Reading the interface of a minibinder against a bacterial DUF4440 protein

The surface that this binder covers on its target, a bacterial DUF4440 domain-containing protein, is made mostly of beta strands, with a few loop residues alongside. It mixes hydrophobic side chains with polar and charged ones. The binder is a helical minibinder of 80 residues that lays its first and third helices against this surface.

Target sequence: MEPDDVQFFFALEEQVWQAQVTGDVAAERELLPPDFLGMDTDGVNDLERHLAQLADGPITADFALSGARLLRVGQDAVLLSYRADARAPREQAAETFFITSLWQRREDRWWNTFSQDTPAAR

Starting binder sequence: SEEEKKQQVKIVLALIQAIQEMMAAKKEEGDNEAIVDEAIEKLKELAEKYKADPEGYTLDDIAELMAKILKEMVEENKAS

The predicted pose of the binder on its target:
Amino acid sequence: MEPDDVQFFFALEEQVWQAQVTGDVAAERELLPPDFLGMDTDGVNDLERHLAQLADGPITADFALSGARLLRVGQDAVLLSYRADARAPREQAAETFFITSLWQRREDRWWNTFSQDTPAAR
Amino acid sequence: SEEEKKQQVKIVLALIQAIQEMMAAKKEEGDNEAIVDEAIEKLKELAEKYKADPEGYTLDDIAELMAKILKEMVEENKAS
Repeated sequence: MEPDDVQFFFALEEQVWQAQVTGDVAAERELLPPDFLGMDTDGVNDLERHLAQLADGPITADFALSGARLLRVGQDAVLLSYRADARAPREQAAETFFITSLWQRREDRWWNTFSQDTPAAR
Repeated sequence: SEEEKKQQVKIVLALIQAIQEMMAAKKEEGDNEAIVDEAIEKLKELAEKYKADPEGYTLDDIAELMAKILKEMVEENKAS
């Protein structure tokens, strides 16, 4: 599979989201490196703060990802942008988020080094 | 190394640009155009400040500044 193939990176994103559905800290450590930064409208979390939130249980009930676009930034770095429709546990309706993720290749492995989400209006 | 520094600058500028492009898509989803355009302009200003002095910012600094811009946009959009 080509490293800049949209489907390849979209499948990696689905693994990250699936770990949020199952509360699987170990699965996220397999994809998020020690220097991971996660950004949302409330602030920035490092890896350990992000994993601590997940360790309290699943943070996503279900999700649907769509509209992926990929931009190569270098031989070992890509940006993936996409739409996520995700429902939090105990919520009736999904919310729409716009996601930008940075993936970097390190020693022939791809790592999610940065992720940003922004809720859509309303 | 100098090559690593150049790659880092390229990555950070591309990240800021990608977030600007994502904000443009939010207008198509019904967000207030003027509020979104203001956020995009602030992101452009951040990119210019970073480009002028990349060693003055860590990636964490850039992320915190972007988070503040996006938080303000979300709050203004809710109020409109």

All structures and changes in binding described here are computed, not measured. Each variant is made from the working design, meaning the best design so far, and compared with it. Edits always refer to binder residues.

Does L59F, in helix 3, leave the target bound more firmly than the starting design does? Yes, far more firmly, according to the prediction. The binder's leucine rests against target L37, while phenylalanine reaches both L37 and F114. Bridging these two hydrophobic strand residues plausibly explains the gain, although contacts along helix 1 also shift. L59F enters the working design.

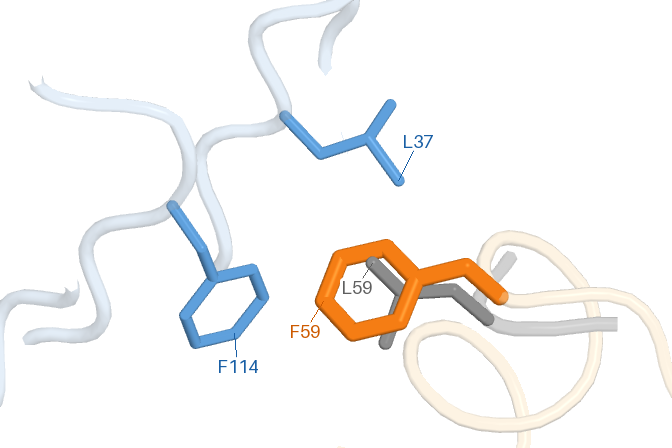
L59F is shown with target L37 and F114, with the old side chain in gray, the new one in orange and target residues in blue. Throughout, dashed lines are the polar contacts of just the one model drawn; the text counts only contacts that most of the models share.

Would dropping A67Y from the panel mean missing a better binder? No, predicted binding declines sharply. In helix 3, A67 sits against target M39 and G43, and with tyrosine there the binder cannot be placed reliably. The likely reason is that a space suited to a methyl group cannot hold an aromatic ring.

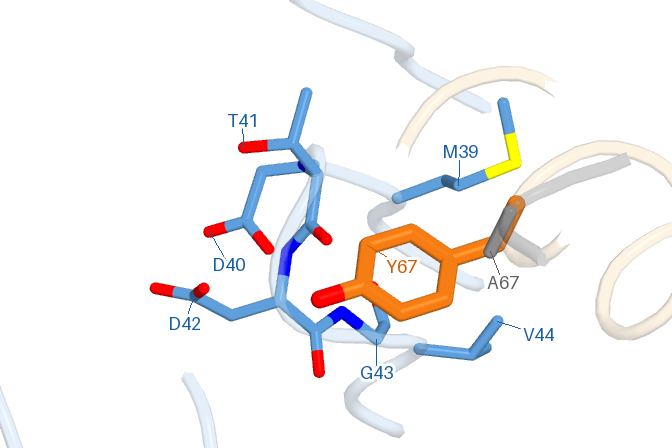
A67Y is laid onto the earlier design's pose, beside target residues M39 through V44.

How does K26V + D31F + A63M fare against the working design? It is predicted to fare far worse. In helix 1, V26 only grazes target F98 and T118, and lacks the lysine's hydrogen bond to the backbone of target P119. In the binder's loop, F31 lies against target A120 and A121 but loses a hydrogen bond to the A121 backbone. In helix 3, M63 meets target L37 and F114 instead of V44. Lost bonds and added bulk could both matter, so no single edit takes the blame.

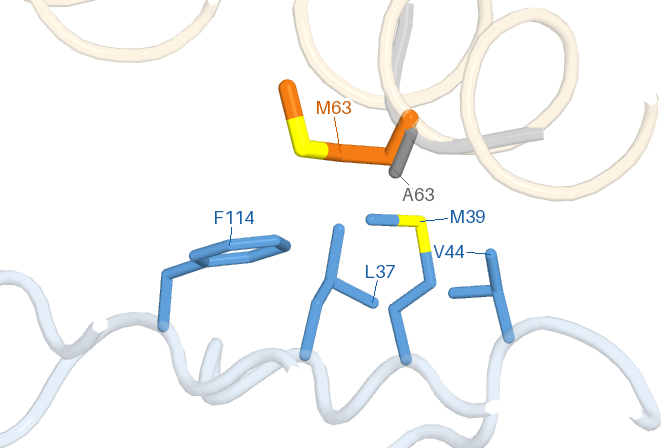
A63M is shown with target L37, M39, V44 and F114.

Is the target held more firmly with E64V? No, the modelled hold is far weaker. The glutamate in helix 3 leans on target V44, which the shorter valine scarcely reaches. Valine is also less favorable in a helix, which may add to the cost. A hydrophobic neighbor on the target does not guarantee that a hydrophobic replacement will help.

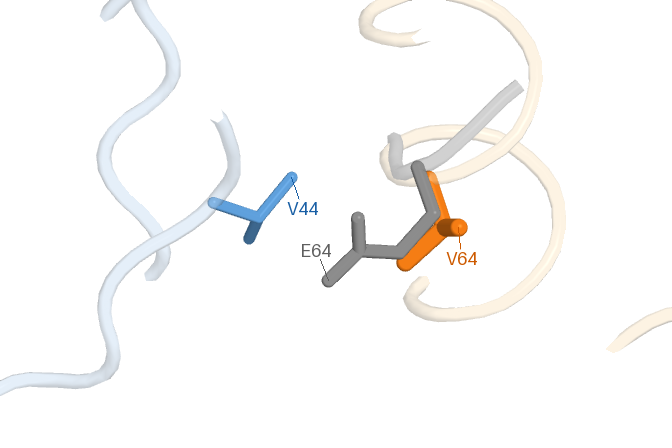
E64V is shown beside target V44.

Would leaving out Q7R + F59Y + K71Y sacrifice a better binder? No, computed binding falls steeply. In the working design, Q7 hydrogen-bonds to the backbone of target V73, F59 covers target L37 and F114, and K71 touches target T41. The variant has no dependable bound arrangement. Adding a hydroxyl to the hydrophobic contact at position 59 might be costly, but the three effects cannot be separated.

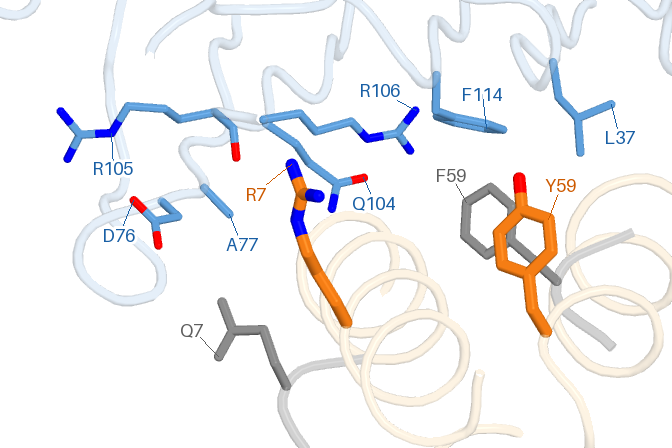
F59Y and Q7R are laid onto the earlier design's pose, with target residues including L37, A77, Q104 and F114.

How does A14H compare with the working design? Its predicted binding is far worse. The alanine in helix 1 sits against target V73, and the histidine variant finds no convincing position on the target. A bulky, polar ring probably does not fit where the helix passes close to this hydrophobic strand residue.

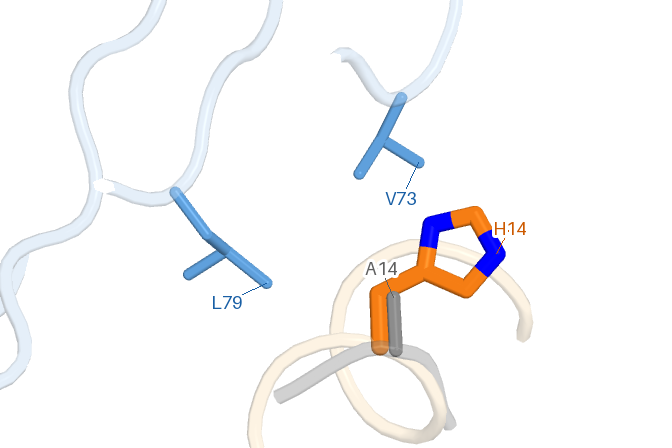
A14H is laid onto the earlier design's pose, near target V73 and L79.

Does M22Q + D60Y + M66F give a firmer grip on the target? No, the expected grip is weaker. In helix 1, Q22 keeps the methionine's contact with target F98, adds S81, and hydrogen-bonds to T100 and the I99 backbone. In helix 3, Y60 touches target V44 as well as L37, while F66 stays on target M39. These added contacts do not explain the decline, and the variant does not reveal which edit causes it.

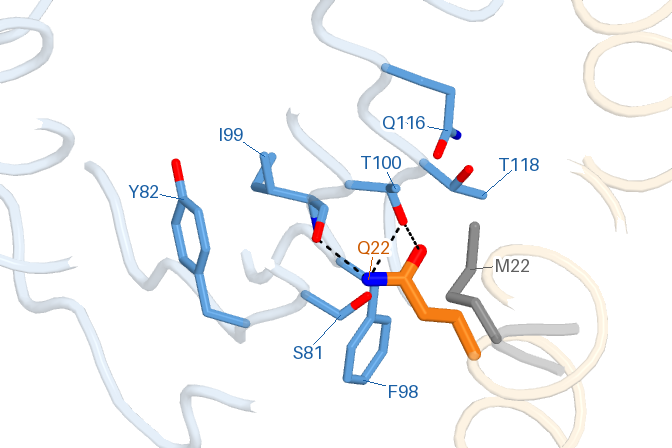
M22Q is shown with target residues including S81, F98, I99 and T100.

If M22R were set aside, would a better binder be lost? No, predicted binding drops greatly. Arginine still touches target F98 and forms a hydrogen bond to the backbone of target Y82, but the binder's M23 and K26 both lose contact with target T118. A long, positively charged side chain may sit poorly near the target's own R69 and R83.

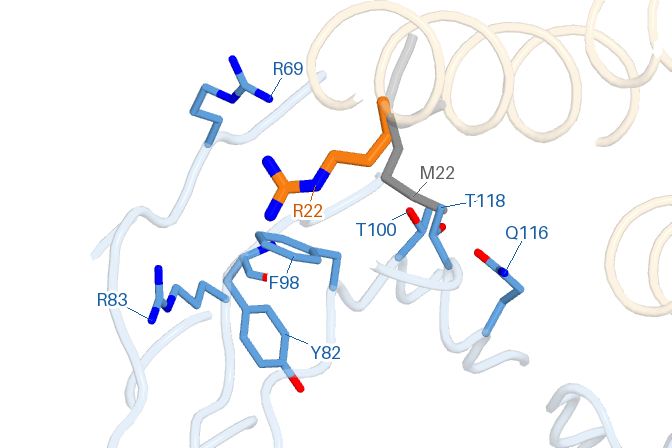
M22R is shown with target residues including R69, Y82, R83, F98 and T118.

How well does the L15S variant do against the target? It does far worse in the prediction. The leucine in helix 1 lies against target L79 and F114, and with serine the binder's placement becomes uncertain. A small polar side chain presumably cannot cover these hydrophobic residues, which suggests that L15 is an anchor.

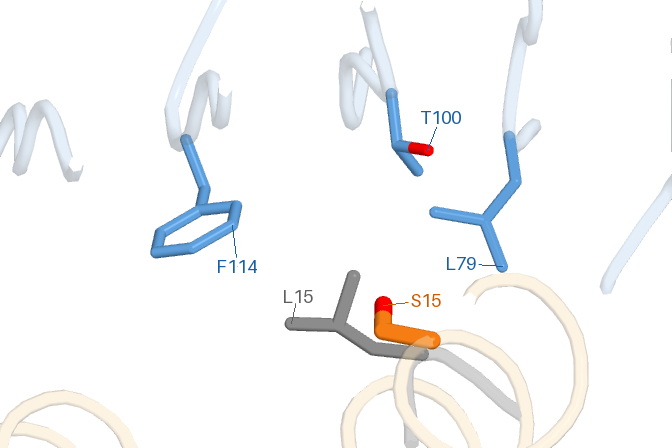
L15S is laid onto the earlier design's pose, with target L79, T100 and F114.

Does I19E leave the target more firmly bound? Yes, predicted binding is firmer. The isoleucine in helix 1 only brushes target M39, T100 and Q116, whereas glutamate hydrogen-bonds to target T118. The backbone of binder L15 also gains a hydrogen bond to target Q116, and binder A18 meets target T100. This patch of threonines and glutamine seems to prefer a polar partner. I19E joins L59F in the working design.

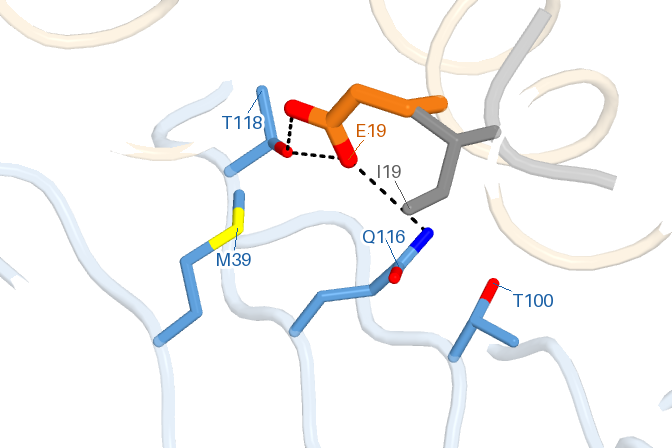
I19E is shown with target M39, T100, Q116 and T118.

Would dropping M22N mean missing a better binder? Yes, it is predicted to bind better. Methionine lies against target F98, I99, T100 and T118. Asparagine keeps the F98 and T118 contacts and hydrogen-bonds to T100 and the F98 backbone. Its compact amide may satisfy these polar groups without needing the room that glutamine or arginine takes. M22N is carried forward.

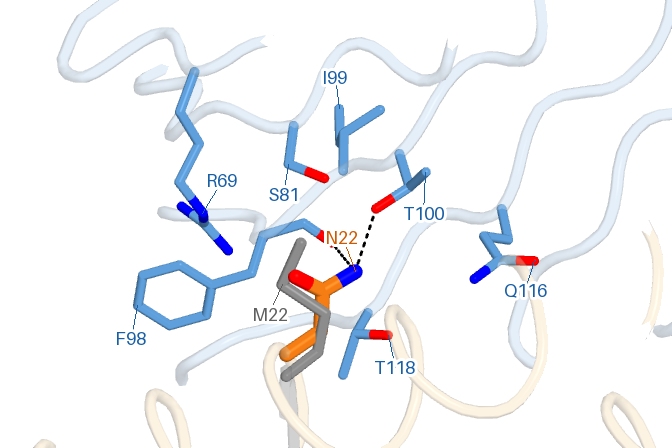
M22N is shown with target residues including F98, I99, T100 and T118.

How does the reversal F59L fare against the working design? It fares about equally in the prediction. Leucine now reaches both target L37 and F114, just as phenylalanine does, whereas in the starting design it reaches only L37. The ring's advantage therefore appears to depend on the rest of the interface. The working design keeps F59.

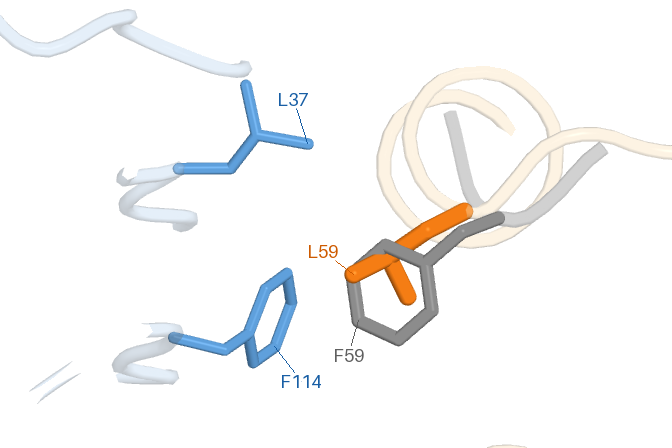
F59L is shown with target L37 and F114.

Does A63L tighten the binder's hold? No, the computed hold is far looser. Alanine fits against target V44 and F114, and leucine adds L37. Across the binder, however, L15 loses target L102, and N22 and K26 lose hydrogen bonds to the backbones of target F98 and A121, respectively. Extra bulk under helix 3 may disturb how helix 1 is seated.

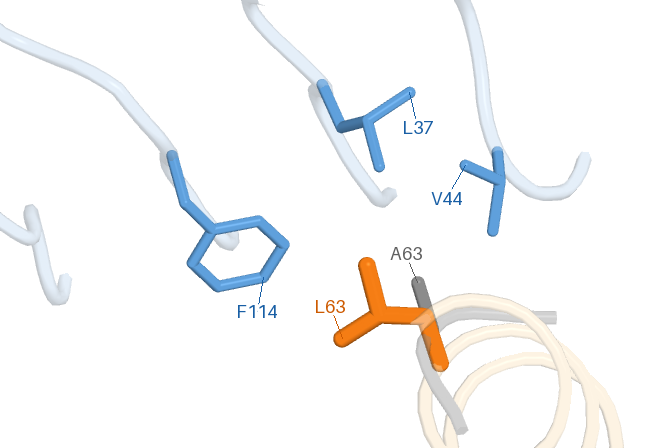
A63L is shown with target L37, V44 and F114.

Would omitting K26T + D31A + F59L mean passing over a better binder? Yes, modelled binding improves. The binder's K26 hydrogen-bonds to the backbone of target P119, A120 and A121, and threonine gives up those bonds to nestle against F98 and A120. Binder D31 only skims target A120 to R122, and alanine makes no lasting contact. L59 keeps target L37 and F114, while binder E29 gains target A120 and binder L70 gains target P119.

Closer packing near the end of the target chain may outweigh the lost bonds. Since F59L alone changes little, the gain probably involves K26T, D31A or both. All three edits enter the working design.

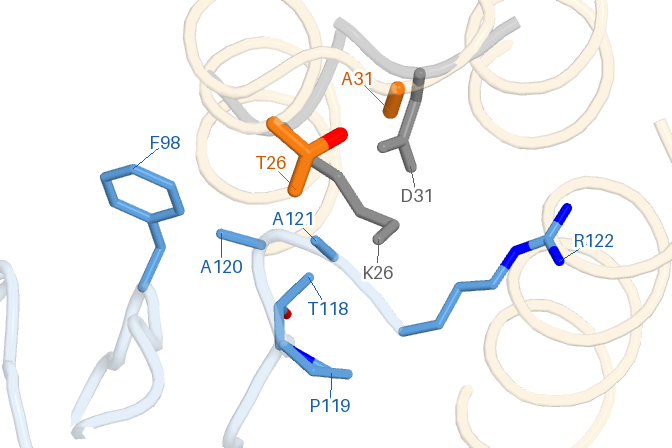
K26T and D31A are shown with target F98 and T118 through R122.

How does E19D compare with this working design? Its predicted binding is about the same. Glutamate here hydrogen-bonds to target Q116 and T118, while the shorter aspartate makes only glancing contact with those residues and M39. The benefit at this position may thus come more from polar or acidic character than from particular hydrogen bonds. E19 stays.

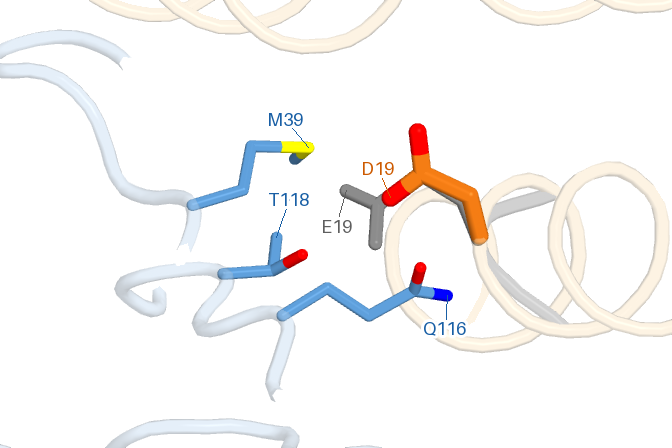
E19D is shown with target M39, Q116 and T118.

Is the target bound more firmly with D60Y alone? No, the prediction has it bound about as firmly. Aspartate touches target L37, and tyrosine adds V44 to no evident advantage, so D60 stays. This hints that the earlier decline with M22Q + D60Y + M66F comes from the other edits, although the surrounding design differs.

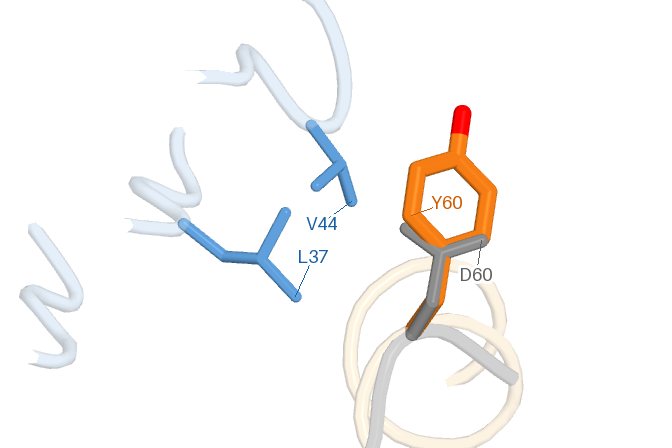
D60Y is shown with target L37 and V44.

Would discarding D60E cost the panel a better binder? No, it is expected to bind about the same. Both acids rest on target L37, and binder M66 loses its contact with target F114 without apparent penalty. Position 60 seems tolerant of changes in length and chemistry. The working design is unchanged.

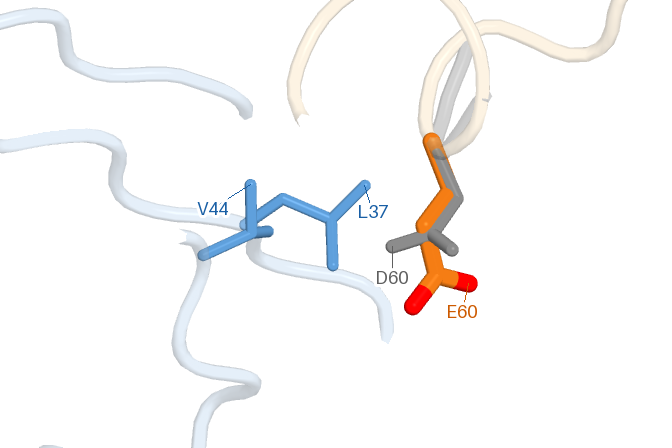
D60E is shown with target L37 and V44.

How does K71E fare against the target? It is predicted to fare about as well as the working design, which keeps K71. Lysine and glutamate alike make only faint contact with T41 in a target loop. Indifference to a charge reversal suggests that this helix 3 position lies at the margin of the interface.

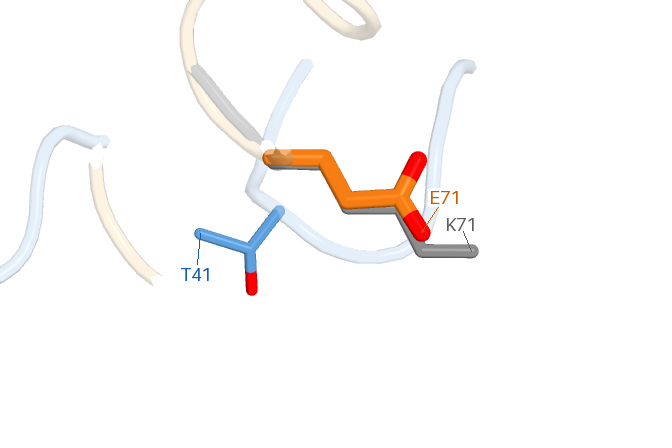
K71E is shown beside target T41.

The best design overall carries I19E + M22N + K26T + D31A, with position 59 back at its original leucine. It is predicted to bind far better than the start, and its interface is modelled with confidence.

Final binder sequence: SEEEKKQQVKIVLALIQAEQENMAATKEEGANEAIVDEAIEKLKELAEKYKADPEGYTLDDIAELMAKILKEMVEENKAS

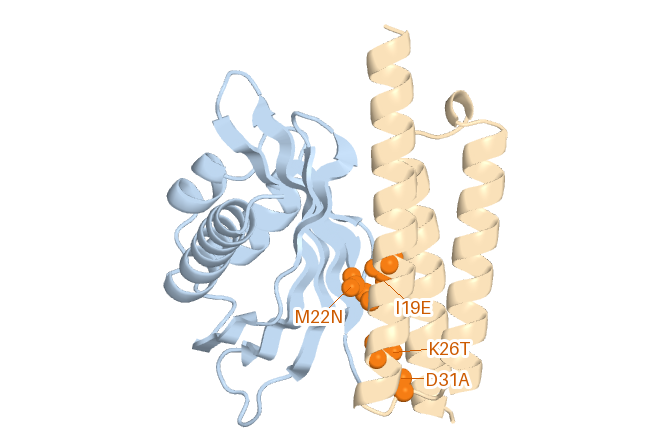
The whole final complex is shown with the target in pale blue, the binder in pale orange and the side chains that differ from the start as orange spheres.

The predictions favor a binder that covers the target's hydrophobic strand residues with hydrophobic side chains: leucine at position 15 against target L79 and F114, and leucine or phenylalanine at 59, provided it reaches both target L37 and F114. They favor alanine at binder positions 14, 63 and 67, where the helices appear to leave little room, and glutamate over valine at 64, beside target V44.

Opposite the target's polar T100, Q116 and T118, they favor an acidic residue at binder position 19 and asparagine at 22. Threonine at 26 and alanine at 31 are supported only in combination. The final model also has salt bridges from binder E21 and E29 to target R69 and R83, respectively, though no variant tests them. Binder positions 60 and 71 tolerate the single edits tried. The changes to avoid, on these predictions, are bulk at 14, 63 or 67, a small polar residue at 15, arginine at 22 and valine at 64.